# Fitting a minibinder to a lipocalin-like protein

A surface that mixes oily side chains with charged ones poses a double problem. A partner gains by covering the nonpolar patches, but it must compensate each polar group that it deprives of water. The target here, a lipocalin-like domain-containing protein from a Xanthomonadales bacterium, presented such a surface across its strands, its loops and a helix near the end of the chain.

Target sequence: MKKIYYKFIVALFAVFTFFGTSQAGFDITRMTTIVDDFQGSYTVTNSGRREDMEFTGTELAEFSNFHPMPDSGDVTISGTLSKVIERGEGGLTTSSDGNLVFSNPDNSVNLSFEGLQVIVQEGEEPQISGTVNVNDESFDVADLPEPIRRMLRAVFHLTRR

The binder had 71 residues, with two helices and an aspartate-rich tail.

Starting sequence: LSKEQWAGALKFYKILEKYNKLQPKPNEEGLSEEQKDFNRQMRRANRIGALVYGGDLSKVSLDDDDDDDDD

In silico complex, binder last:
């Protein structure tokens, strides 16, 4: 295996886990760093608490000129994405903030949002609210043009681990 | 957005989708069961968010199923 062996394998999965004692629960903190082949990177820091059937978590992703293409330095991602997640019996709520810049030699797209909210309750349709800004234009998150909708979905998958 | 910016957004999301499919599965060997449970809850919450933002509302579930649908 030689294609991306050296750089991809050195893209260290650095996990920092802290155990705290708490009443009937468990606190955890985790940090992951991904380094690309062009000296860019991103770091994801997760913190949370699990207590019985309840879960609260936060996630902060910080991108520093990250190159998602393994064989090209033309596309970069920079900026931040943060999430607050609360899950209990019968429900889940997320709140997200982001400010990401996607660049290539020809184009730059700034995707930003503050307080994007998802509410999922058992037996009900998911609710979504908030505004997504793309450069200088604003869009209702519930009515995004297809390219932006797919960008947002893909962005939320970037930190899935 | 200009025509160029829309074309850029189209390219960027396709590049991101490809990157997401190529990421290796996390190595959880040596982690405690509490750490694995935390990681699973974060992944599930992130998958739900991605489904909702992607418009796949019918696929959203609070069940403890694994995430195996990455469009």
């Amino acid at each position: 295996m030689k294609k991306i062996y050296y750089k991809f394998i050195v893209a260290l999965f650095a996990v920092f886990t802290f155990f705290g004692t708490s009443q009937a629960g468990f606190d955890i903190t985790r940090m992951t760093t991904i380094v690309d082949d062009f000296q860019g990177s991103y770091t994801v820091t997760n913190s949370g608490r699990r207590e019985d059937m309840e879960f609260t978590g936060t996630e902060l992703a910080e991108f520093s000129n990250f190159h998602p293409m393994p064989d090209s330095g033309d596309v970069t991602i920079s900026g931040t994405l943060s999430k607050v997640i609360e899950r209990g019996e019968g429900g889940l709520t997320t709140s997200s903030d982001g400010n990401l810049v996607f660049s290539n030699p020809d184009n730059s797209v700034n995707l930003s949002f503050e307080g994007l909210q998802v509410i999922v309750q058992e037996g009900e349709e998911p609710q979504i609210s908030g505004t997504v800004n793309v450069n200088d234009e604003s869009f209702d998150v519930a009515d995004l043009p297809e390219p932006i909708r797919r960008m947002l979905r893909a962005v939320f998958h970037l930190t899935r681990r | 957005l200009s025509k160029e910016q829309w074309a850029g957004a189209l390219k960027f999301y396709k590049i991101l989708e490809k990157y997401n499919k190529l990421q290796p599965k996390p190595n959880e060997e040596g982690l405690s069961e509490e750490q694995k449970d935390f990681n699973r809850q974060m992944r599930r919450a992130n998958r739900i968010g991605a489904l909702v933002y992607g418009g796949d509302l019918s696929k959203v579930s609070l069940d403890d199923d694994d995430d195996d649908d990455d469009d």

Each variant was made from, and compared with, the best design so far, called the parent sequence. All structures and outcomes described here were computed predictions, unverified by measurement.

## L16V/N20Y/L57Y

The L16V/N20Y/L57Y variant was predicted to keep its affinity. In the binder's first helix, V16 still reached target F102, A154 and L158, while Y20 gave up a hydrogen bond to the backbone of target A154 and lay against target H157 and R160. In the tail, Y57 touched target E125 as well as P126. Gains and losses may have cancelled, and the edits were not kept.

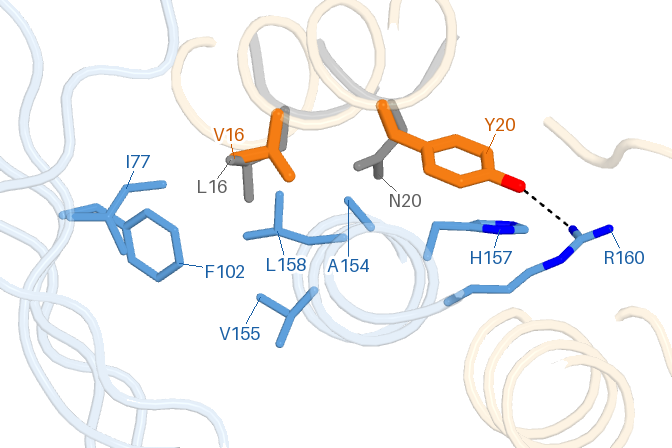
L16V and N20Y near target F102, A154, H157, L158 and R160, with old side chains gray, new ones orange and target residues blue. These views use one predicted model apiece and draw its polar contacts as dashes; the text counts only contacts that most of the models share.

## E17K/N20Y/Y53T

Following E17K/N20Y/Y53T, the binder was expected to bind about as strongly as before. K17 lost the glutamate's salt bridges to target R150 and R153, while Y20 hydrogen-bonded to target R160. In the second helix, Y53 had occupied a nonpolar patch formed by target L116, V118, I128, V141, L152 and F156. Threonine retained only L152 of these, but touched target R153 and made a backbone hydrogen bond to target R149. The contacts did not clearly explain why these losses were tolerated. The parent sequence stayed.

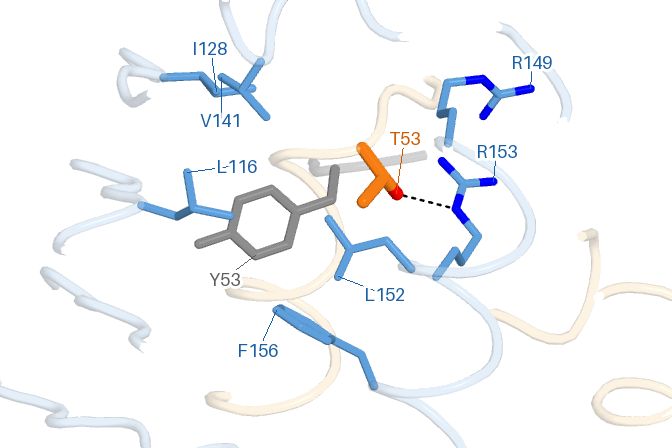
Y53T among target L116, I128, V141, R149, L152, R153 and F156.

## Y53L

With Y53L alone, binding was predicted to be comparable. Leucine still met target L116, V118 and F156, and the backbone hydrogen bond to target R149 passed from binder G54 to L53. The patch apparently did not require an aromatic ring, though the edit was not adopted.

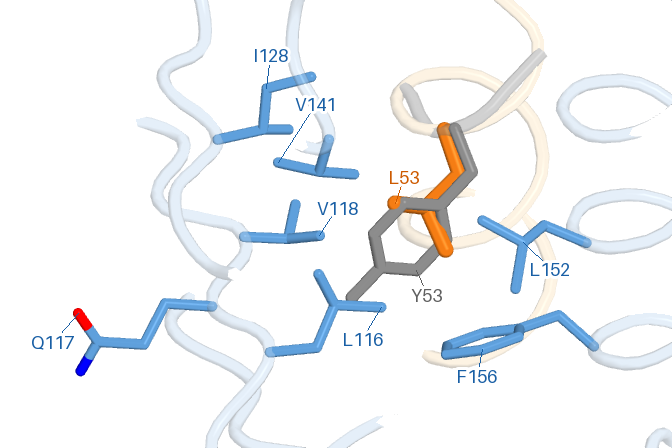
Y53L among target L116, V118, I128, V141, L152 and F156.

## Q35E

As for Q35E, the modelled binder ended up binding about as well as before. Q35, early in the second helix, had rested on target I28, which glutamate only grazed. Elsewhere, binder L10 gained contact with target P147 and binder N46 lost its hydrogen bond to target E59. The I28 contact seemed to matter little, and glutamine was retained.

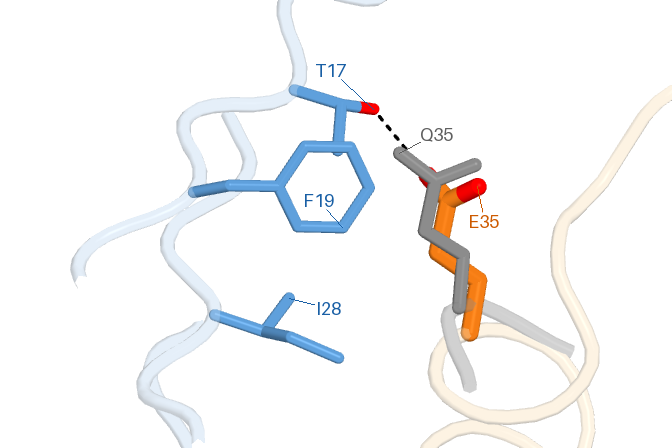
Q35E near target T17, F19 and I28.

## L57I

The target was predicted to associate with the L57I variant about as readily as with the parent sequence. Either side chain lay against P126 in a target loop, as might be expected of nonpolar isomers. The edit was set aside.

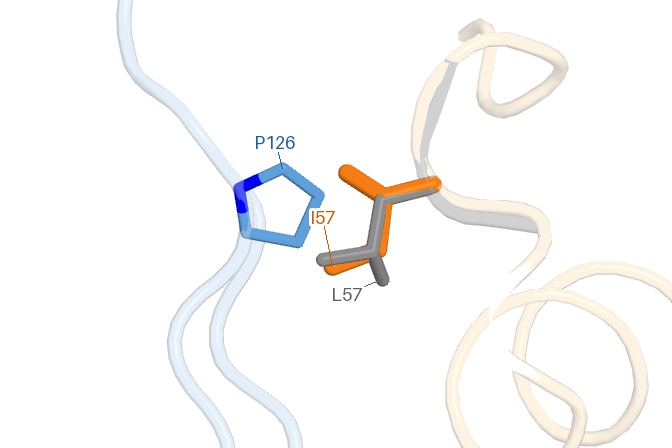
L57I beside target P126.

## Q41L

Assessed computationally, the Q41L variant bound about as strongly as the parent sequence. This second-helix position stayed against target F55 and now also reached target R50. Leucine can suit both an aromatic ring and the hydrocarbon stem of arginine, but no advantage emerged and it was not kept.

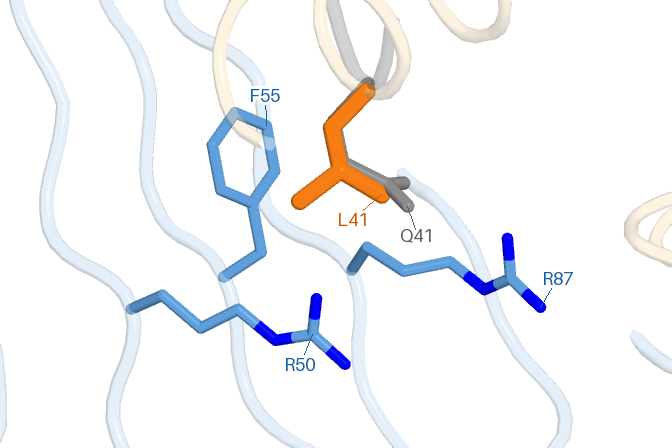
Q41L near target R50, F55 and R87.

## G54E

The G54E variant was predicted to lose affinity. At the end of the second helix, E54 preserved the backbone hydrogen bond to target R149 and added a salt bridge to target R153. However, binder E17 lost its bridge to target R150, and binder N46 its hydrogen bond to target E59. Glycine often ends a helix in a conformation unfavorable for other residues, so strain may have outweighed the new charge pair. The edit was dropped.

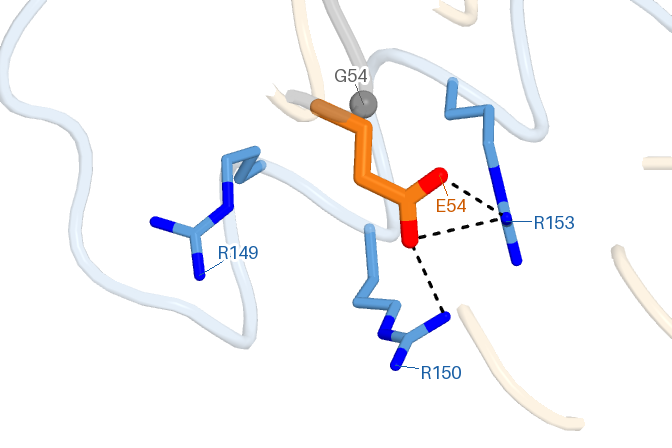
G54E near target R149, R150 and R153.

## N39T/L62M/D70Q

Following N39T/L62M/D70Q, computed binding was about as strong as before. In the second helix, T39 lost the hydrogen bond to target R30. In the tail, M62 shifted from target G90 and E122 toward G91 and L92 while staying on V120, and Q70 gave up the salt bridge to target R160. New packing may have offset the polar losses. The parent sequence was unchanged.

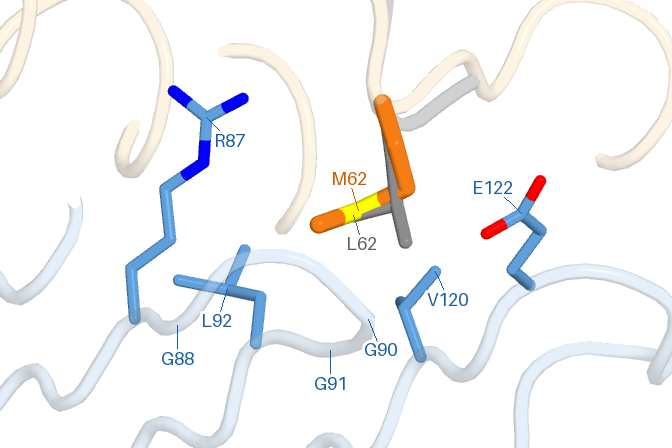
L62M among target R87, G90, G91, L92, V120 and E122.

## D71Y

With D71Y, binding to the target was expected to be comparable. The binder's terminal aspartate had only brushed target R153, whereas tyrosine lay on target H157 and R160. Ordering a mobile chain end may have cost as much as these contacts returned, and the edit was not carried forward.

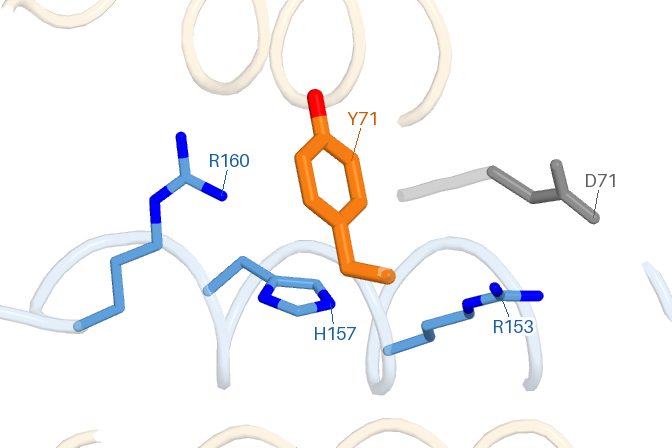
D71Y near target R153, H157 and R160, with the old binder laid onto the new pose.

## G49D

As for G49D, the binder ended up with better predicted binding. G49, in the second helix, had made no lasting contact with the target. Aspartate reached the target's strands, forming a salt bridge with K83 and a hydrogen bond with T94, and it also touched target F156. A carboxylate is costly to remove from water, but here it probably found enough polar partners to repay that cost. This variant became the parent sequence.

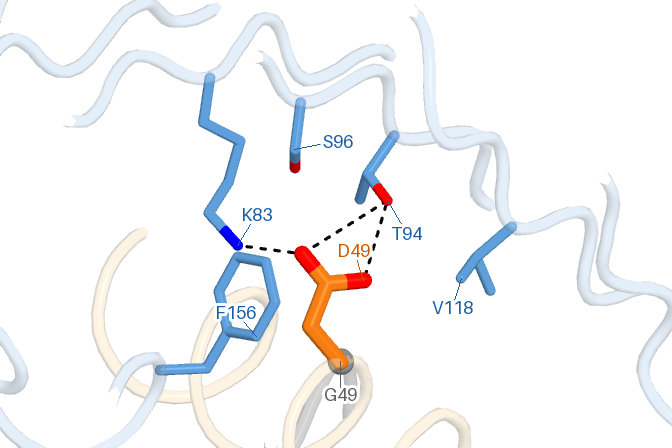
G49D among target K83, T94, S96, V118 and F156.

## E4Y/F12L/R43K

The target was predicted to associate less readily with the E4Y/F12L/R43K variant than with the parent sequence. In the first helix, F12 had spanned target V75, F102, S103, N104, V109 and M151, whereas leucine reached only F102 and V109. Binder Y4 gained a hydrogen bond to target N107, and K43 lay on target R160 as arginine had. The lost aromatic packing was a plausible cause, although no variant isolated it. None of the edits was kept.

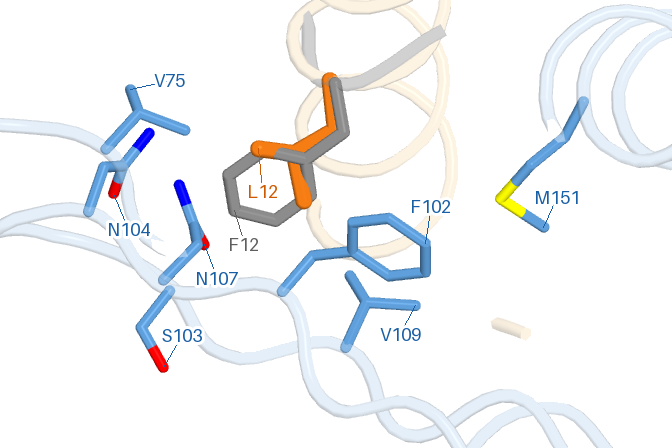
F12L among target V75, F102, S103, N104, V109 and M151.

## Y53V

In the computed comparison, the Y53V variant bound about as strongly as the parent sequence. Valine retained target I128, L152 and F156, lost L116, V118 and V141, and took over binder G54's backbone hydrogen bond to target R149. As with leucine and threonine, partial coverage of this patch seemed sufficient. Tyrosine remained in place.

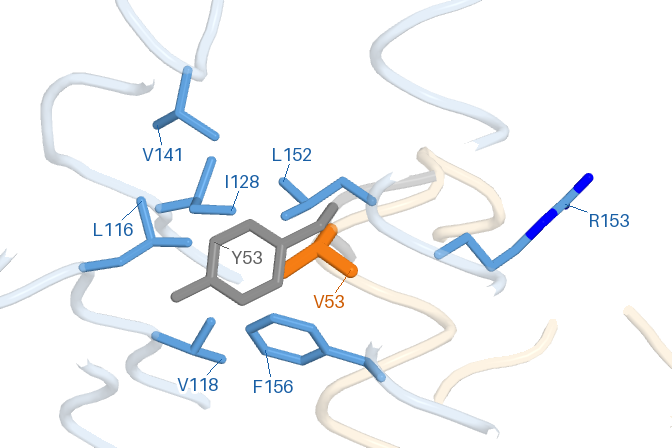
Y53V among target L116, V118, I128, V141, L152 and F156.

## N46D/Y53N/L62R

The N46D/Y53N/L62R variant lost predicted affinity. Binder N46, in the second helix, had hydrogen-bonded to target E59 and K83, as suits an amide that both donates and accepts. Aspartate paired with K83 but brought a like charge close to E59. Binder N53 held only target L152 and F156 of the nonpolar patch, and R62 lost the leucine's packing around target L92 and V120. Any of these changes could have contributed, and all were discarded.

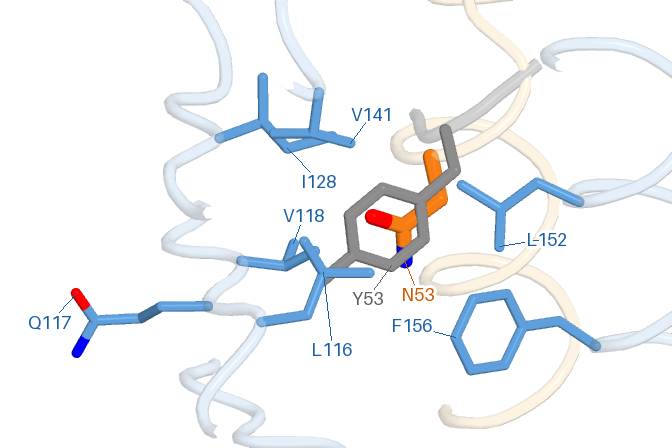
Y53N among target L116, V118, I128, V141, L152 and F156.

## E4A

Following E4A, the binder was modelled as binding about as strongly as before. Both side chains, near the start of the first helix, only skimmed target N107, so there was probably little to lose. The parent sequence stayed.

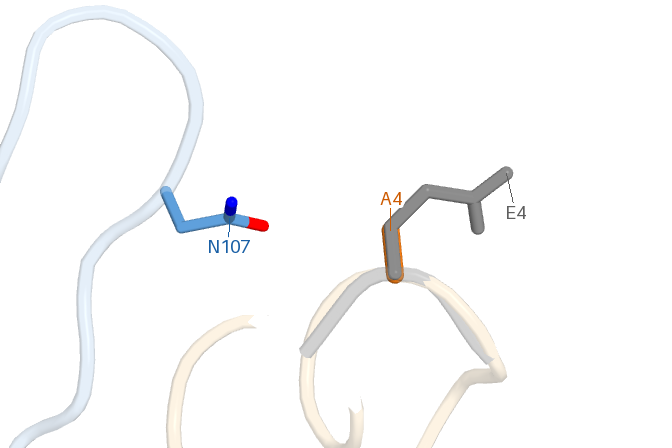
E4A near target N107.

## Y19E

With Y19E, binding was predicted to be poorer. In the first helix, Y19 had hydrogen-bonded to target Y42 while its ring nestled against target F66, P68 and L158. Glutamate made only glancing contacts. A shorter, charged side chain evidently suited this largely nonpolar site poorly, and the edit was rejected.

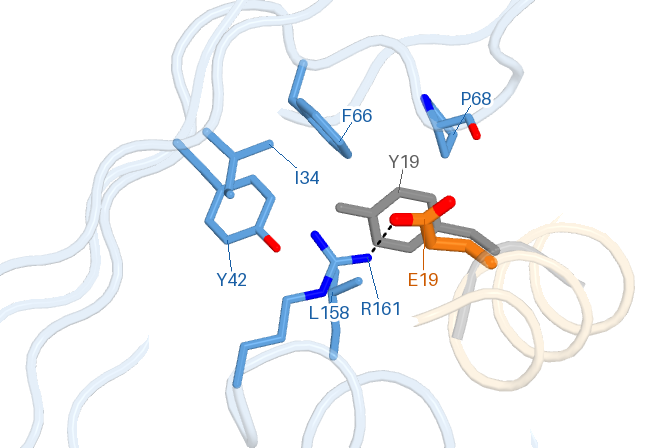
Y19E among target Y42, F66, P68, L158 and R161.

## G55E

As for G55E, the modelled binder ended up binding worse. Just past the second helix, glutamate lay against target R149, which glycine had scarcely touched, but neighboring binder D56 lost its salt bridge to target R153 and L62 shifted its contacts. The turn into the tail may have needed glycine's flexibility. G55 was retained.

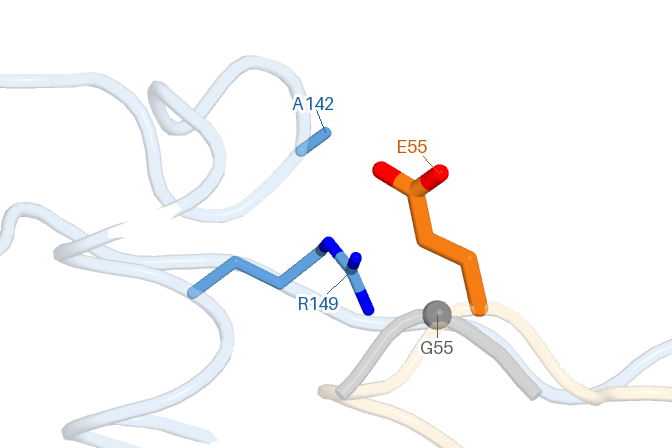
G55E near target A142 and R149.

## L10E

The target was predicted to associate more readily with the L10E variant than with the parent sequence. In the first helix, L10 had rested on target P147, whereas glutamate had no persistent target partner. Farther away, binder L31 and Q35 gained contact with target F16. The local contacts did not explain the improvement, though a solvent-facing charge or distant attraction to the target's arginines might have helped. L10E joined G49D in the parent sequence.

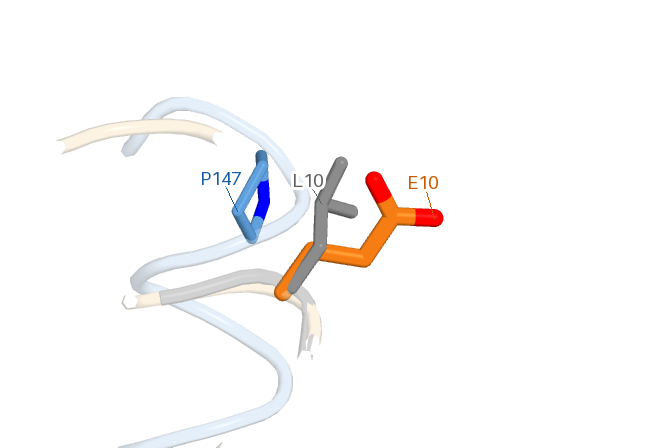
L10E near target P147.

## M42H/L57Y/D70L

Assessed computationally, the M42H/L57Y/D70L variant bound more strongly than the parent sequence. In the second helix, H42 preserved methionine's packing against target N46, F55 and I85 and added hydrogen bonds to target N46 and the backbone of target S47. Binder Y57 touched target E125 and P126, as leucine had in this parent sequence. Binder L70 settled on target H157 and R160, while binder D67 gained a salt bridge to that arginine.

Histidine's hydrogen bonds offered a reasonable explanation, but so did the rearranged tail, and the credit could not be divided. The edits were kept together.

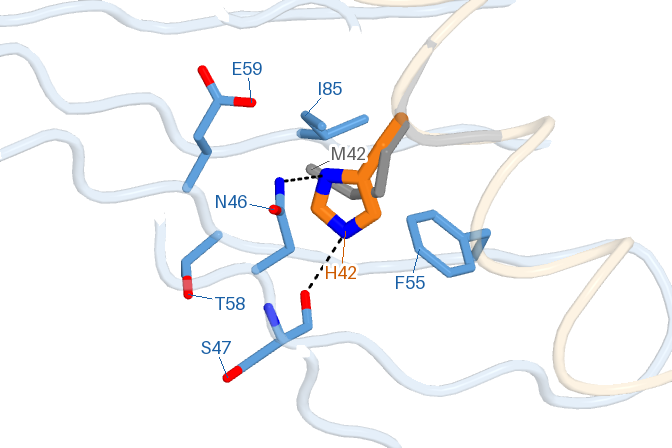
M42H among target N46, S47, F55, E59 and I85.

## The resulting design

The best design carried L10E/M42H/G49D/L57Y/D70L. It was predicted to bind far better than the starting sequence, and its interface was modelled with confidence.

Final sequence: LSKEQWAGAEKFYKILEKYNKLQPKPNEEGLSEEQKDFNRQHRRANRIDALVYGGDYSKVSLDDDDDDDLD

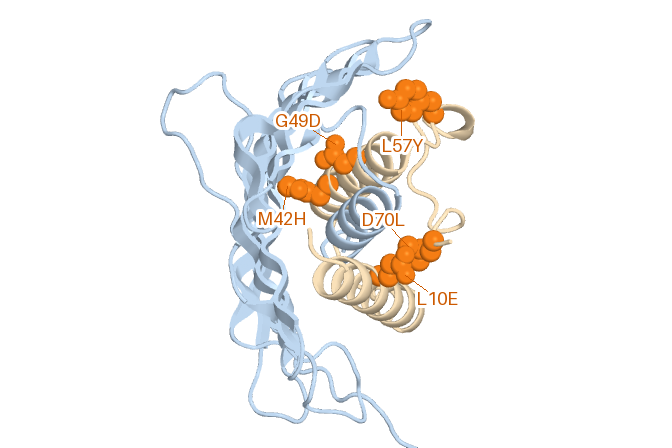
The whole final complex, with the target pale blue, the binder pale orange and side chains that differ from the start as orange spheres.

## What the target wanted from a binder

The predictions favored large aromatic side chains on the binder's first helix: Y19 against target Y42, F66 and P68 and, less certainly, F12 against target F102 and M151. Binder W6, Y13 and F38 also packed broadly but were never varied. At position 10, glutamate was preferred to leucine despite making no lasting contact.

Along the second helix, the predictions favored polar groups matched to partners on the target's strands. The clearest case was D49 beside target K83 and T94, while support for histidine at 42 and a neutral amide at 46 came only from combined edits. Position 53 accepted smaller side chains with some nonpolar surface. The favored tail carried nonpolar or aromatic residues at 57, 62 and 70, though their separate contributions remained uncertain.

The predictions disfavored glutamate in place of binder Y19, G54 or G55. They also disfavored the combinations that shrank F12, or that set an acid beside target E59 while making positions 53 and 62 more polar. An added contact alone was a poor guide, since even a new salt bridge could accompany weaker predicted binding.